Q: What surface of the target does the binder cover?

A: A largely hydrophobic face of inositol 2-dehydrogenase from Pseudomonadota, where a helix lies beside a sheet with an exposed edge strand. The binder is an 86-residue minibinder. All structures and binding changes here are computed, and none is confirmed by measurement.

Q: These are the starting sequences.

Target: MLNVAVLSTGRIGQIHAANVTASPLARLVSVADTIAKAAETLAQKLGCEWSTDPQSQLSRSDIDAVIVGTPTDTHVPLTLAAITAGKAVLCEKPLRQFIVEPLR

Binder: QVFVFDFTIPLSKDPDDPAQLRALRRVRRRAREEGVDSRPMNFLLQVAVQSAKDIGEEPTEMSIELLSESEDGGSIVVFRFKLVLQ

Folding the sequences together gives this model.
Amino acid sequence: MLNVAVLSTGRIGQIHAANVTASPLARLVSVADTIAKAAETLAQKLGCEWSTDPQSQLSRSDIDAVIVGTPTDTHVPLTLAAITAGKAVLCEKPLRQFIVEPLR
Amino acid sequence: QVFVFDFTIPLSKDPDDPAQLRALRRVRRRAREEGVDSRPMNFLLQVAVQSAKDIGEEPTEMSIELLSESEDGGSIVVFRFKLVLQ
């Protein structure tokens, strides 16, 4: 059973969160957004925890994977922190700063 | 070190579409070869595929990245996907 957090609650993040919830292979543990109403509303709909601090979710040892959405200004640092914390990441747009050089 | 692999996944309304299944198997094989824990990566890919289908009724290309450390901690593996809805 994989424990998943969705660290944005825009339209696409809601679609991802719903698809995590629908899967028997995973549990949606939390959704996060700096806008409390957005996070709380989605969490109530899907039956999970919510947080206004997406980065705090990366300290949770009970979360295995995270989904990071747009907008781009904050999702690169969040993705890097998640990888550093040992979590698998789904990110909706390419990380511009970490494809340092193709190794072939 | 960072290793980047690119995939194009043809998406079909038929979950048993051979081209879709073949593309997804190539991704799973590469994850094993690179020493990535395949369980969370396979799941996240499944979510991305289903979400792309839920979004689009038009020809749509959706770009995503899946990122993970290798199991030995020595590298970061980046899978970049172009999900094609036709």

How do they fit together?

A: The binder's second helix lays P40, F43, L44, V47 and A48 across a patch that includes target L2, V20, A88 and L90, while its S51 hydrogen-bonds to target H16 and N19. Its second strand pairs with the target's edge strand, binder E65 with target C91 and binder L67 with target V89. Each trial mutates the working design, the best binder so far, and is compared with it.

Q: Does D6I improve binding to the target?

A: No, it is predicted to make binding much worse. Binder D6, in the first strand, has no lasting contact, and isoleucine only grazes target I99. The binder shifts, and its E65 loses hydrogen bonds to the backbone of target C91 and L95. That marginal hydrophobic contact seems a poor exchange for strand pairing.

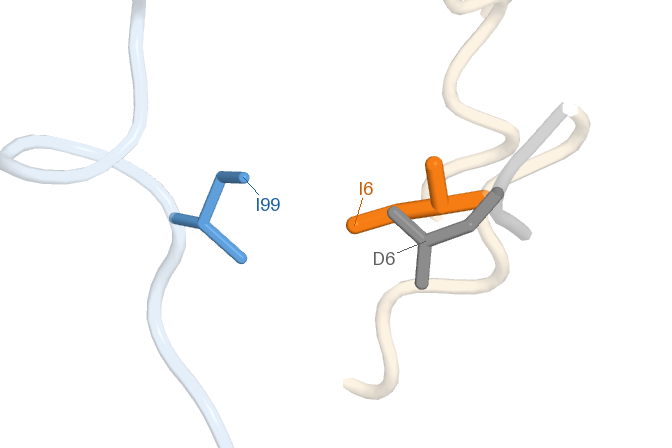
D6I near target I99, with the old binder overlaid on the new pose; close-ups show the old side chain gray, the new one orange and target residues blue. Each close-up shows one of several predicted models, with close polar atoms joined by dashes; a bond that most other predictions lack is treated as absent in the text.

Q: In which direction does E65K push binding?

A: Sharply downward, in the prediction. The glutamate pairs with target C91 and rests against target K93 and P94. Lysine keeps none of this, and the binder moves, pulling its L66 off target L90. A positive charge beside target K93 may be unwelcome.

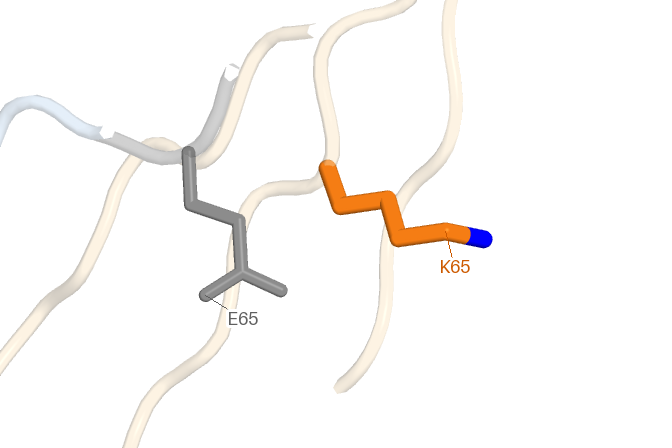
E65K, with the old binder overlaid on the new pose and no target residue near enough to draw.

Q: Consider L66I. Does it raise, lower, or preserve binding?

A: It raises predicted binding, and joins the working design. Both side chains lie against target L90 from the second strand, so the contacts don't explain the gain. Isoleucine branches close to the backbone and favors strands, which may steady the paired edge.

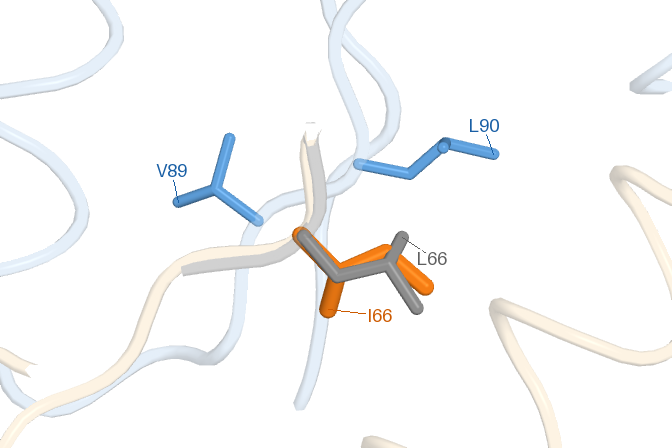
L66I beside target V89 and L90.

Q: Does L67M improve binding?

A: No, it is computed to be roughly neutral, so leucine stays. Methionine keeps the backbone bond to target V89 and the contacts with target T79 and I83, trading side-chain packing against target V89 for L95 and F98. This hydrophobic pocket appears to accept either shape.

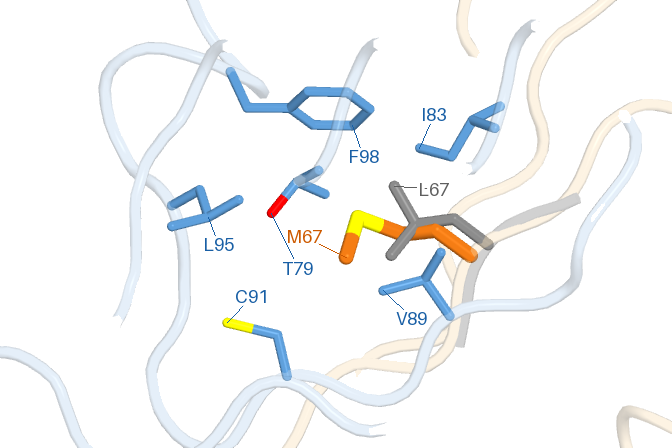
L67M among target T79, I83, V89, C91, L95 and F98.

Q: Which way does S63D push binding?

A: Nowhere much; predicted binding stays put, and serine is kept. In the second strand, serine just brushes target E92 and K93, whereas aspartate makes a backbone hydrogen bond with target K93. That bond doesn't use the new charge, and it brings no evident benefit.

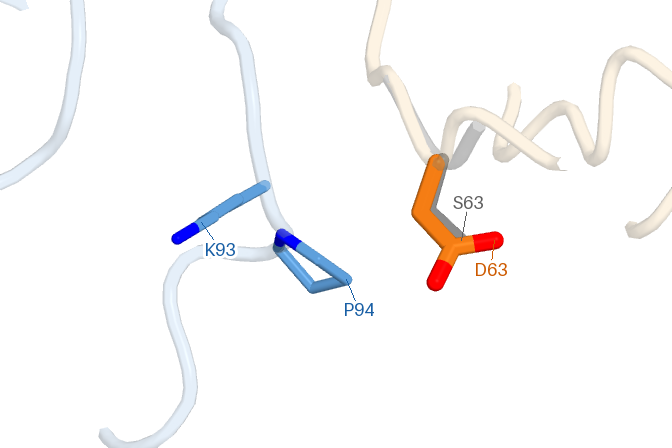
S63D next to target K93 and P94.

Q: Consider S51I. What happens to binding?

A: The prediction lowers it greatly. Serine hydrogen-bonds from the second helix to target H16 and N19, which isoleucine's bulkier, nonpolar side chain cannot do. The variant has no reliable modelled placement, so its contacts are unknown, but the site probably needs something small and polar.

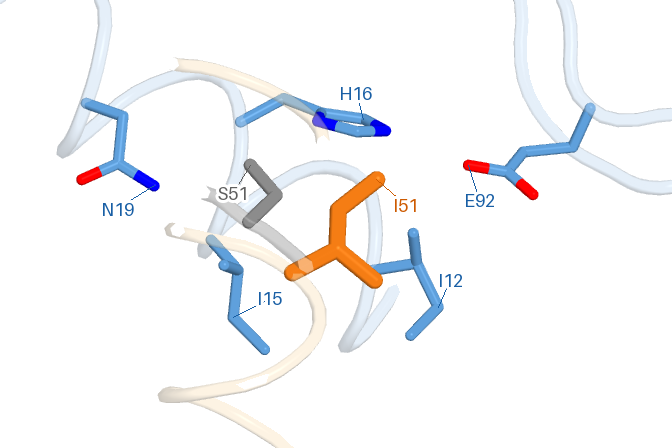
S51I overlaid on the earlier design's pose, with target I12, I15, H16, N19 and E92.

Q: Does I66F improve binding?

A: No, the expected binding is far weaker. Isoleucine rests against target L90, but phenylalanine finds no stable partner. The binder is displaced, and its E65 unpairs from target C91. Since leucine and isoleucine both fit here, the rigid ring is probably too bulky.

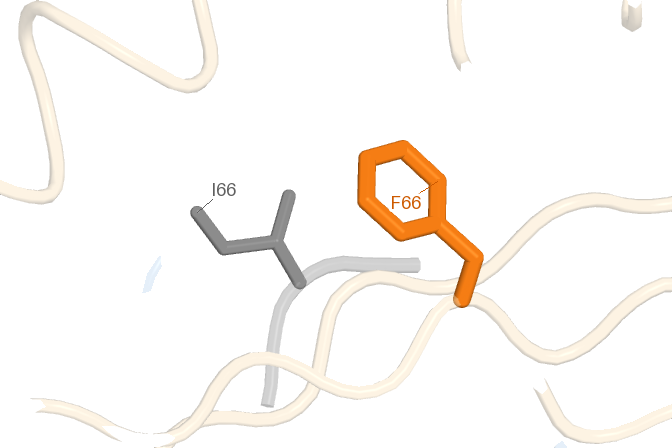
I66F, with the old binder overlaid on the new pose and no target residue within drawing range.

Q: In which direction does R39F move binding?

A: Steeply downward, as modelled. Arginine, in the second helix, only skims target L2, while phenylalanine settles against target L2 and L25. But the binder repositions, separating its P40, F43 and I64 from target A88, V4 and L90, respectively. The new peripheral contact apparently costs more central ones.

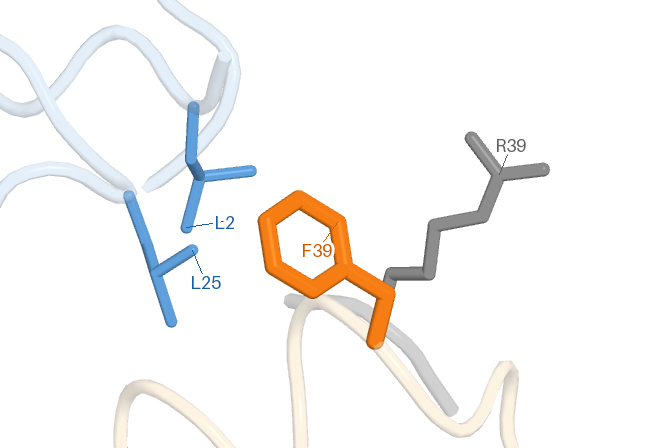
R39F beside target L2 and L25.

Q: Consider S51N. Is binding raised, lowered, or preserved?

A: Lowered in the prediction, though less severely than with isoleucine. Asparagine leans on target I15 and H16 without reproducing serine's hydrogen bonds to target H16 and N19, and binder V47 loses target V20. Polarity alone seems insufficient; serine's short reach probably matters too.

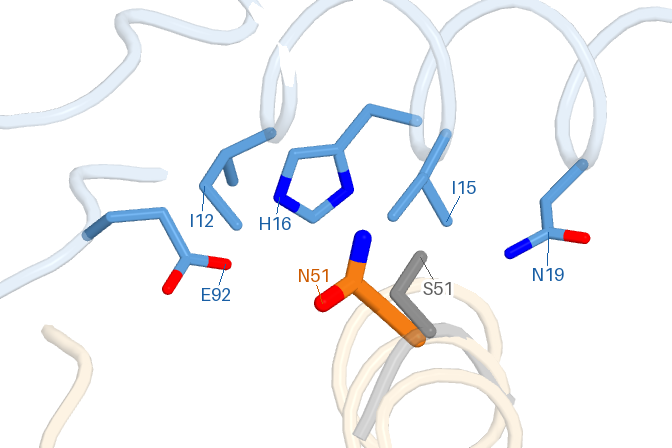
S51N among target I12, I15, H16, N19 and E92.

Q: Does V2R improve binding?

A: No, computed binding gets much worse. Neither side chain holds onto the target from this first-strand position, yet the binder shifts and loses contacts with target V4, L90 and C91. The effect looks indirect, perhaps because a long, charged residue unsettles the binder's sheet.

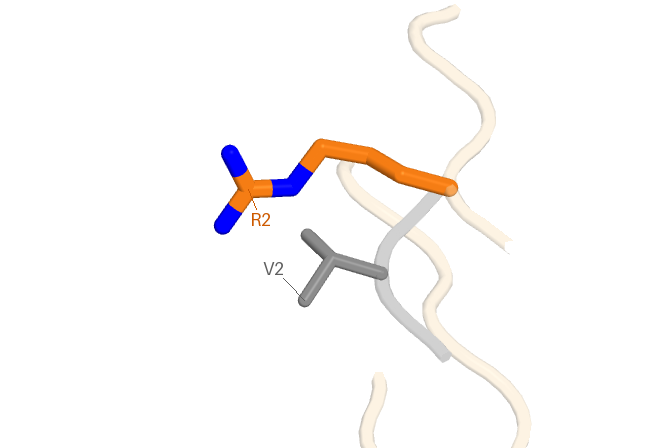
V2R, with the old binder overlaid on the new pose and no target residue close enough to show.

Q: Where does E57M push binding?

A: Far downward, according to the model. This binder loop residue has no persistent target contact as glutamate or methionine. Still, the binder moves and gives up contacts with target A88, L90 and C91. Nothing at the mutated position explains the loss.

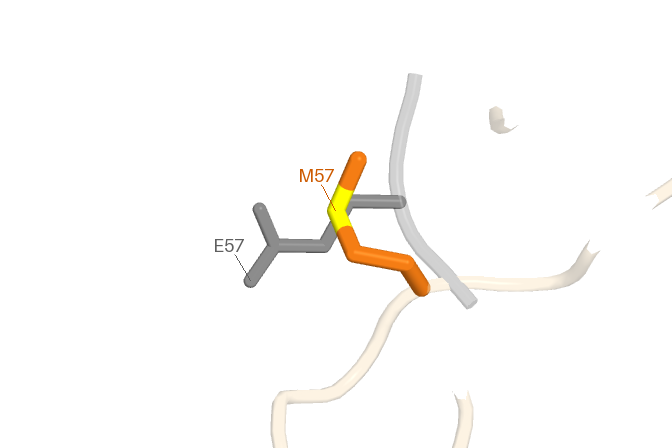
E57M, with the old binder overlaid on the new pose and no target residue near enough to appear.

Q: Consider R80E. What does it do to binding?

A: It lowers predicted binding by a wide margin. Arginine, in the third strand, lightly meets target I99, while glutamate only grazes target K93, Q97 and F98, forming no salt bridge. The binder resettles and loses packing against target V20, A88 and L90, so the charge reversal may disturb its overall placement.

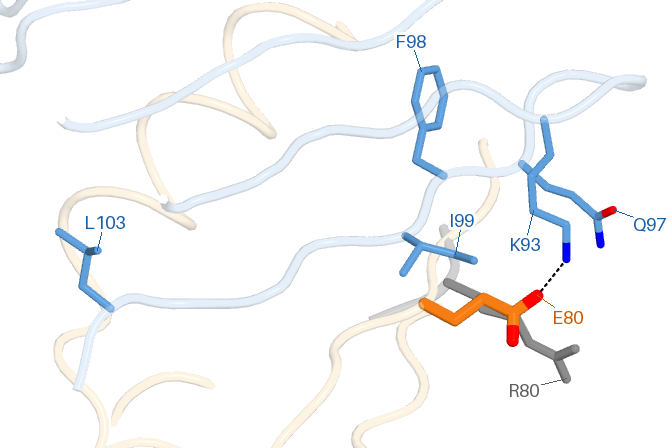
R80E with target K93, Q97, F98, I99 and L103.

Q: Does A48K improve binding?

A: No, it is expected to weaken binding greatly. Like alanine, lysine touches target L90 from the second helix, and it adds a salt bridge to target E92. However, the binder shifts, its I64 leaves target L90 and its strand unpairs from target C91. Burying a charge beside this hydrophobic patch may cost more than the bridge returns.

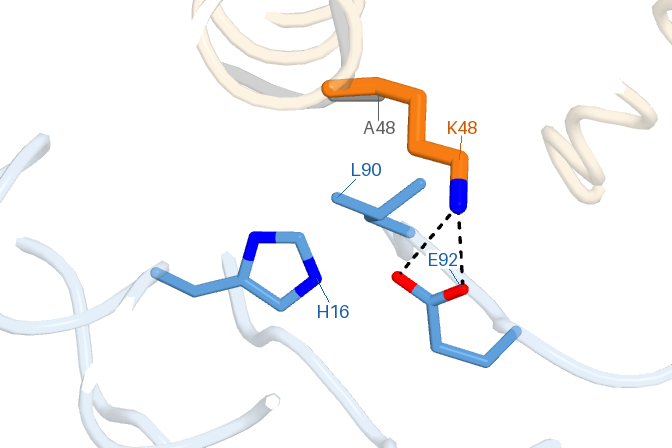
A48K near target H16, L90 and E92.

Q: In which direction does V2L push binding?

A: Neither way, with the prediction about level, so valine remains. Leucine reaches target F98, which valine doesn't, to no clear advantage. Set beside the arginine result, this suggests that the position tolerates a modest hydrophobic residue better than a long, charged one.

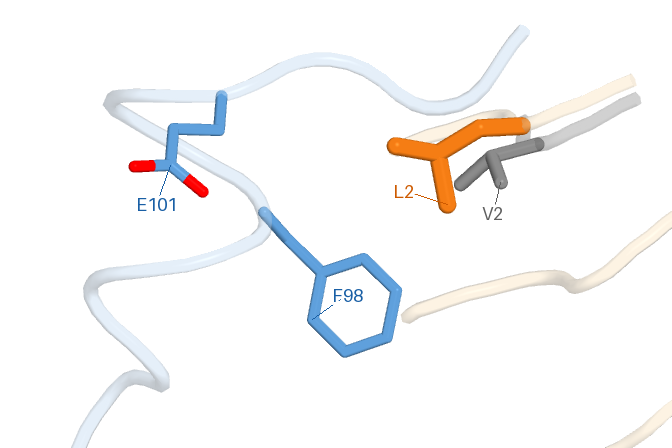
V2L near target F98 and E101.

Q: Consider V4L. Does it raise, lower, or preserve binding?

A: It roughly preserves computed binding and isn't carried forward. Binder V4, in the first strand, has no regular target partner, and leucine merely brushes target V100. The extra carbon probably buries too little surface to matter.

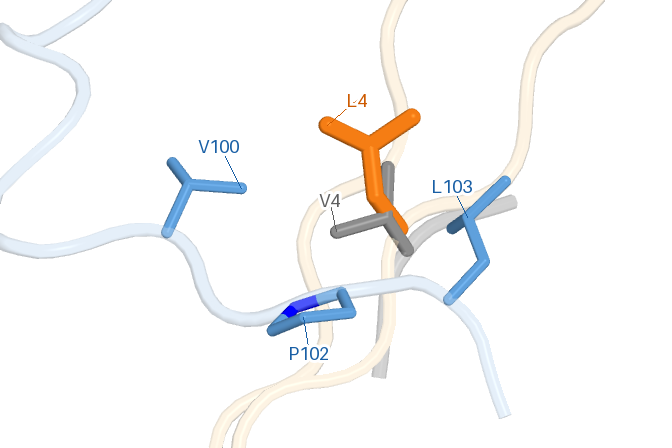
V4L near target V100, P102 and L103.

Q: Does E65L improve binding?

A: Yes, the predicted gain is large, and it enters the working design. Glutamate pairs with target C91 and lies against target K93. Leucine instead pairs with target V89 and fills the pocket of target T79, I83, V89, L95 and F98, where binder L67 used to sit.

The strand has in effect slid by two residues, which keeps its alternating side chains facing the same way. Binder E61 now pairs with target K93, and binder V47 trades target H16 and V20 for L90. Leucine probably permits this arrangement because it suits a greasy pocket that a charged residue would not.

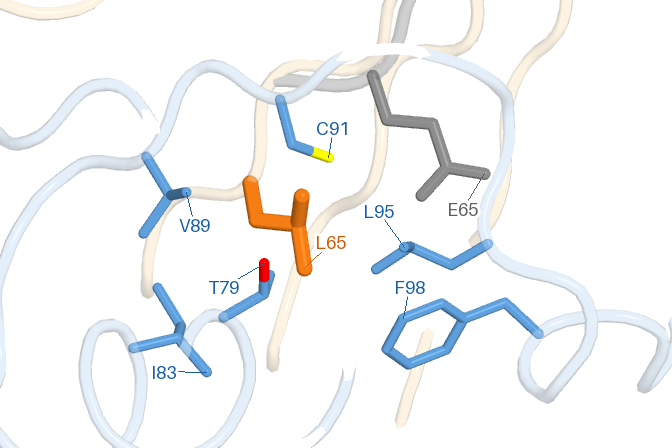
E65L among target T79, I83, V89, C91, L95 and F98, with the old binder overlaid on the new pose.

Q: Which way does L65W push binding?

A: Strongly downward, in the model. Tryptophan touches target L95 and I99 but gives up the rest of leucine's pocket. The binder rearranges so that I76, in its third strand, pairs with target V89, while its E57 loses a salt bridge to target R11 and its E61 unpairs from target K93. The double ring seems too large for the pocket.

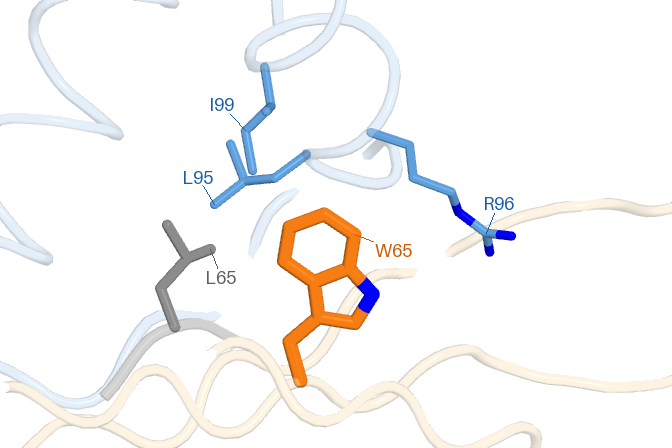
L65W with target L95, R96 and I99, the old binder overlaid on the new pose.

Q: Consider A48M. How does binding respond?

A: Predicted binding is about preserved, so alanine stays. Both residues contact target L90. Binder V47 swaps target L90 for V20, and binder P40 loses target L2 and A88. Tolerance of methionine suggests that lysine's problem is charge more than length, although the working design differs between those trials.

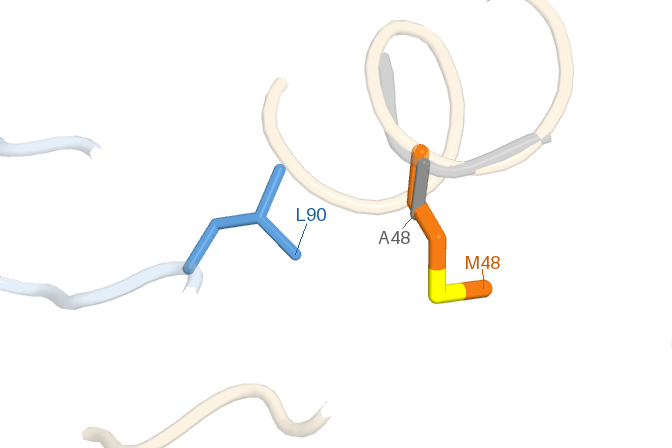
A48M against target L90.

Q: Which design comes out best overall?

A: The one carrying E65L/L66I, predicted to bind far better than the start, with a confidently modelled interface.

Final binder: QVFVFDFTIPLSKDPDDPAQLRALRRVRRRAREEGVDSRPMNFLLQVAVQSAKDIGEEPTEMSILILSESEDGGSIVVFRFKLVLQ

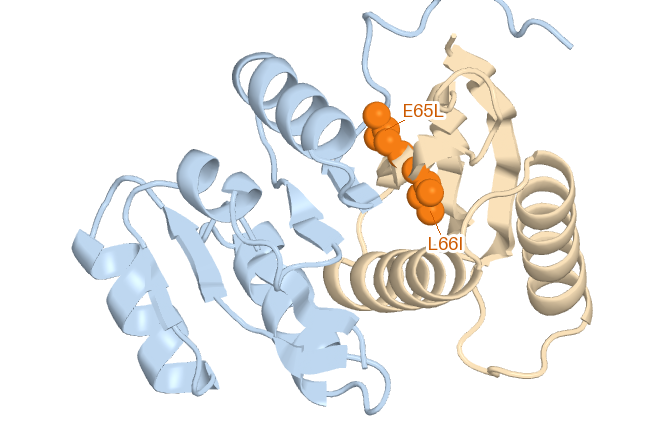
The final complex, with the target pale blue, the binder pale orange and the side chains changed by E65L/L66I as orange spheres.

Q: What does this target want from a binder?

A: The predictions favor a strand paired along its exposed edge, with binder L65, S63 and E61 bonded to the backbone of target V89, C91 and K93. Binder position 65 does best with a medium-sized aliphatic side chain in the pocket around target I83 and L95, and position 66 with isoleucine.

Alongside, they favor a hydrophobic helix face, with binder P40, F43, L44, V47 and an uncharged residue at 48 covering the patch from target L2 to L90. Binder position 51 prefers serine, bonded to target H16 and N19. At the rim, binder E57 and E34 form salt bridges with target R11 and R104, though their contribution isn't isolated.

The predictions disfavor large rings at binder positions 39, 65 and 66, lysine at 48 or 65, and bulkier replacements for S51. Binder positions with little direct contact, such as 2, 6, 57 and 80 in the starting arrangement, also call for care. A new contact is seldom expected to pay if it disturbs the strand pairing or the packing around target L90.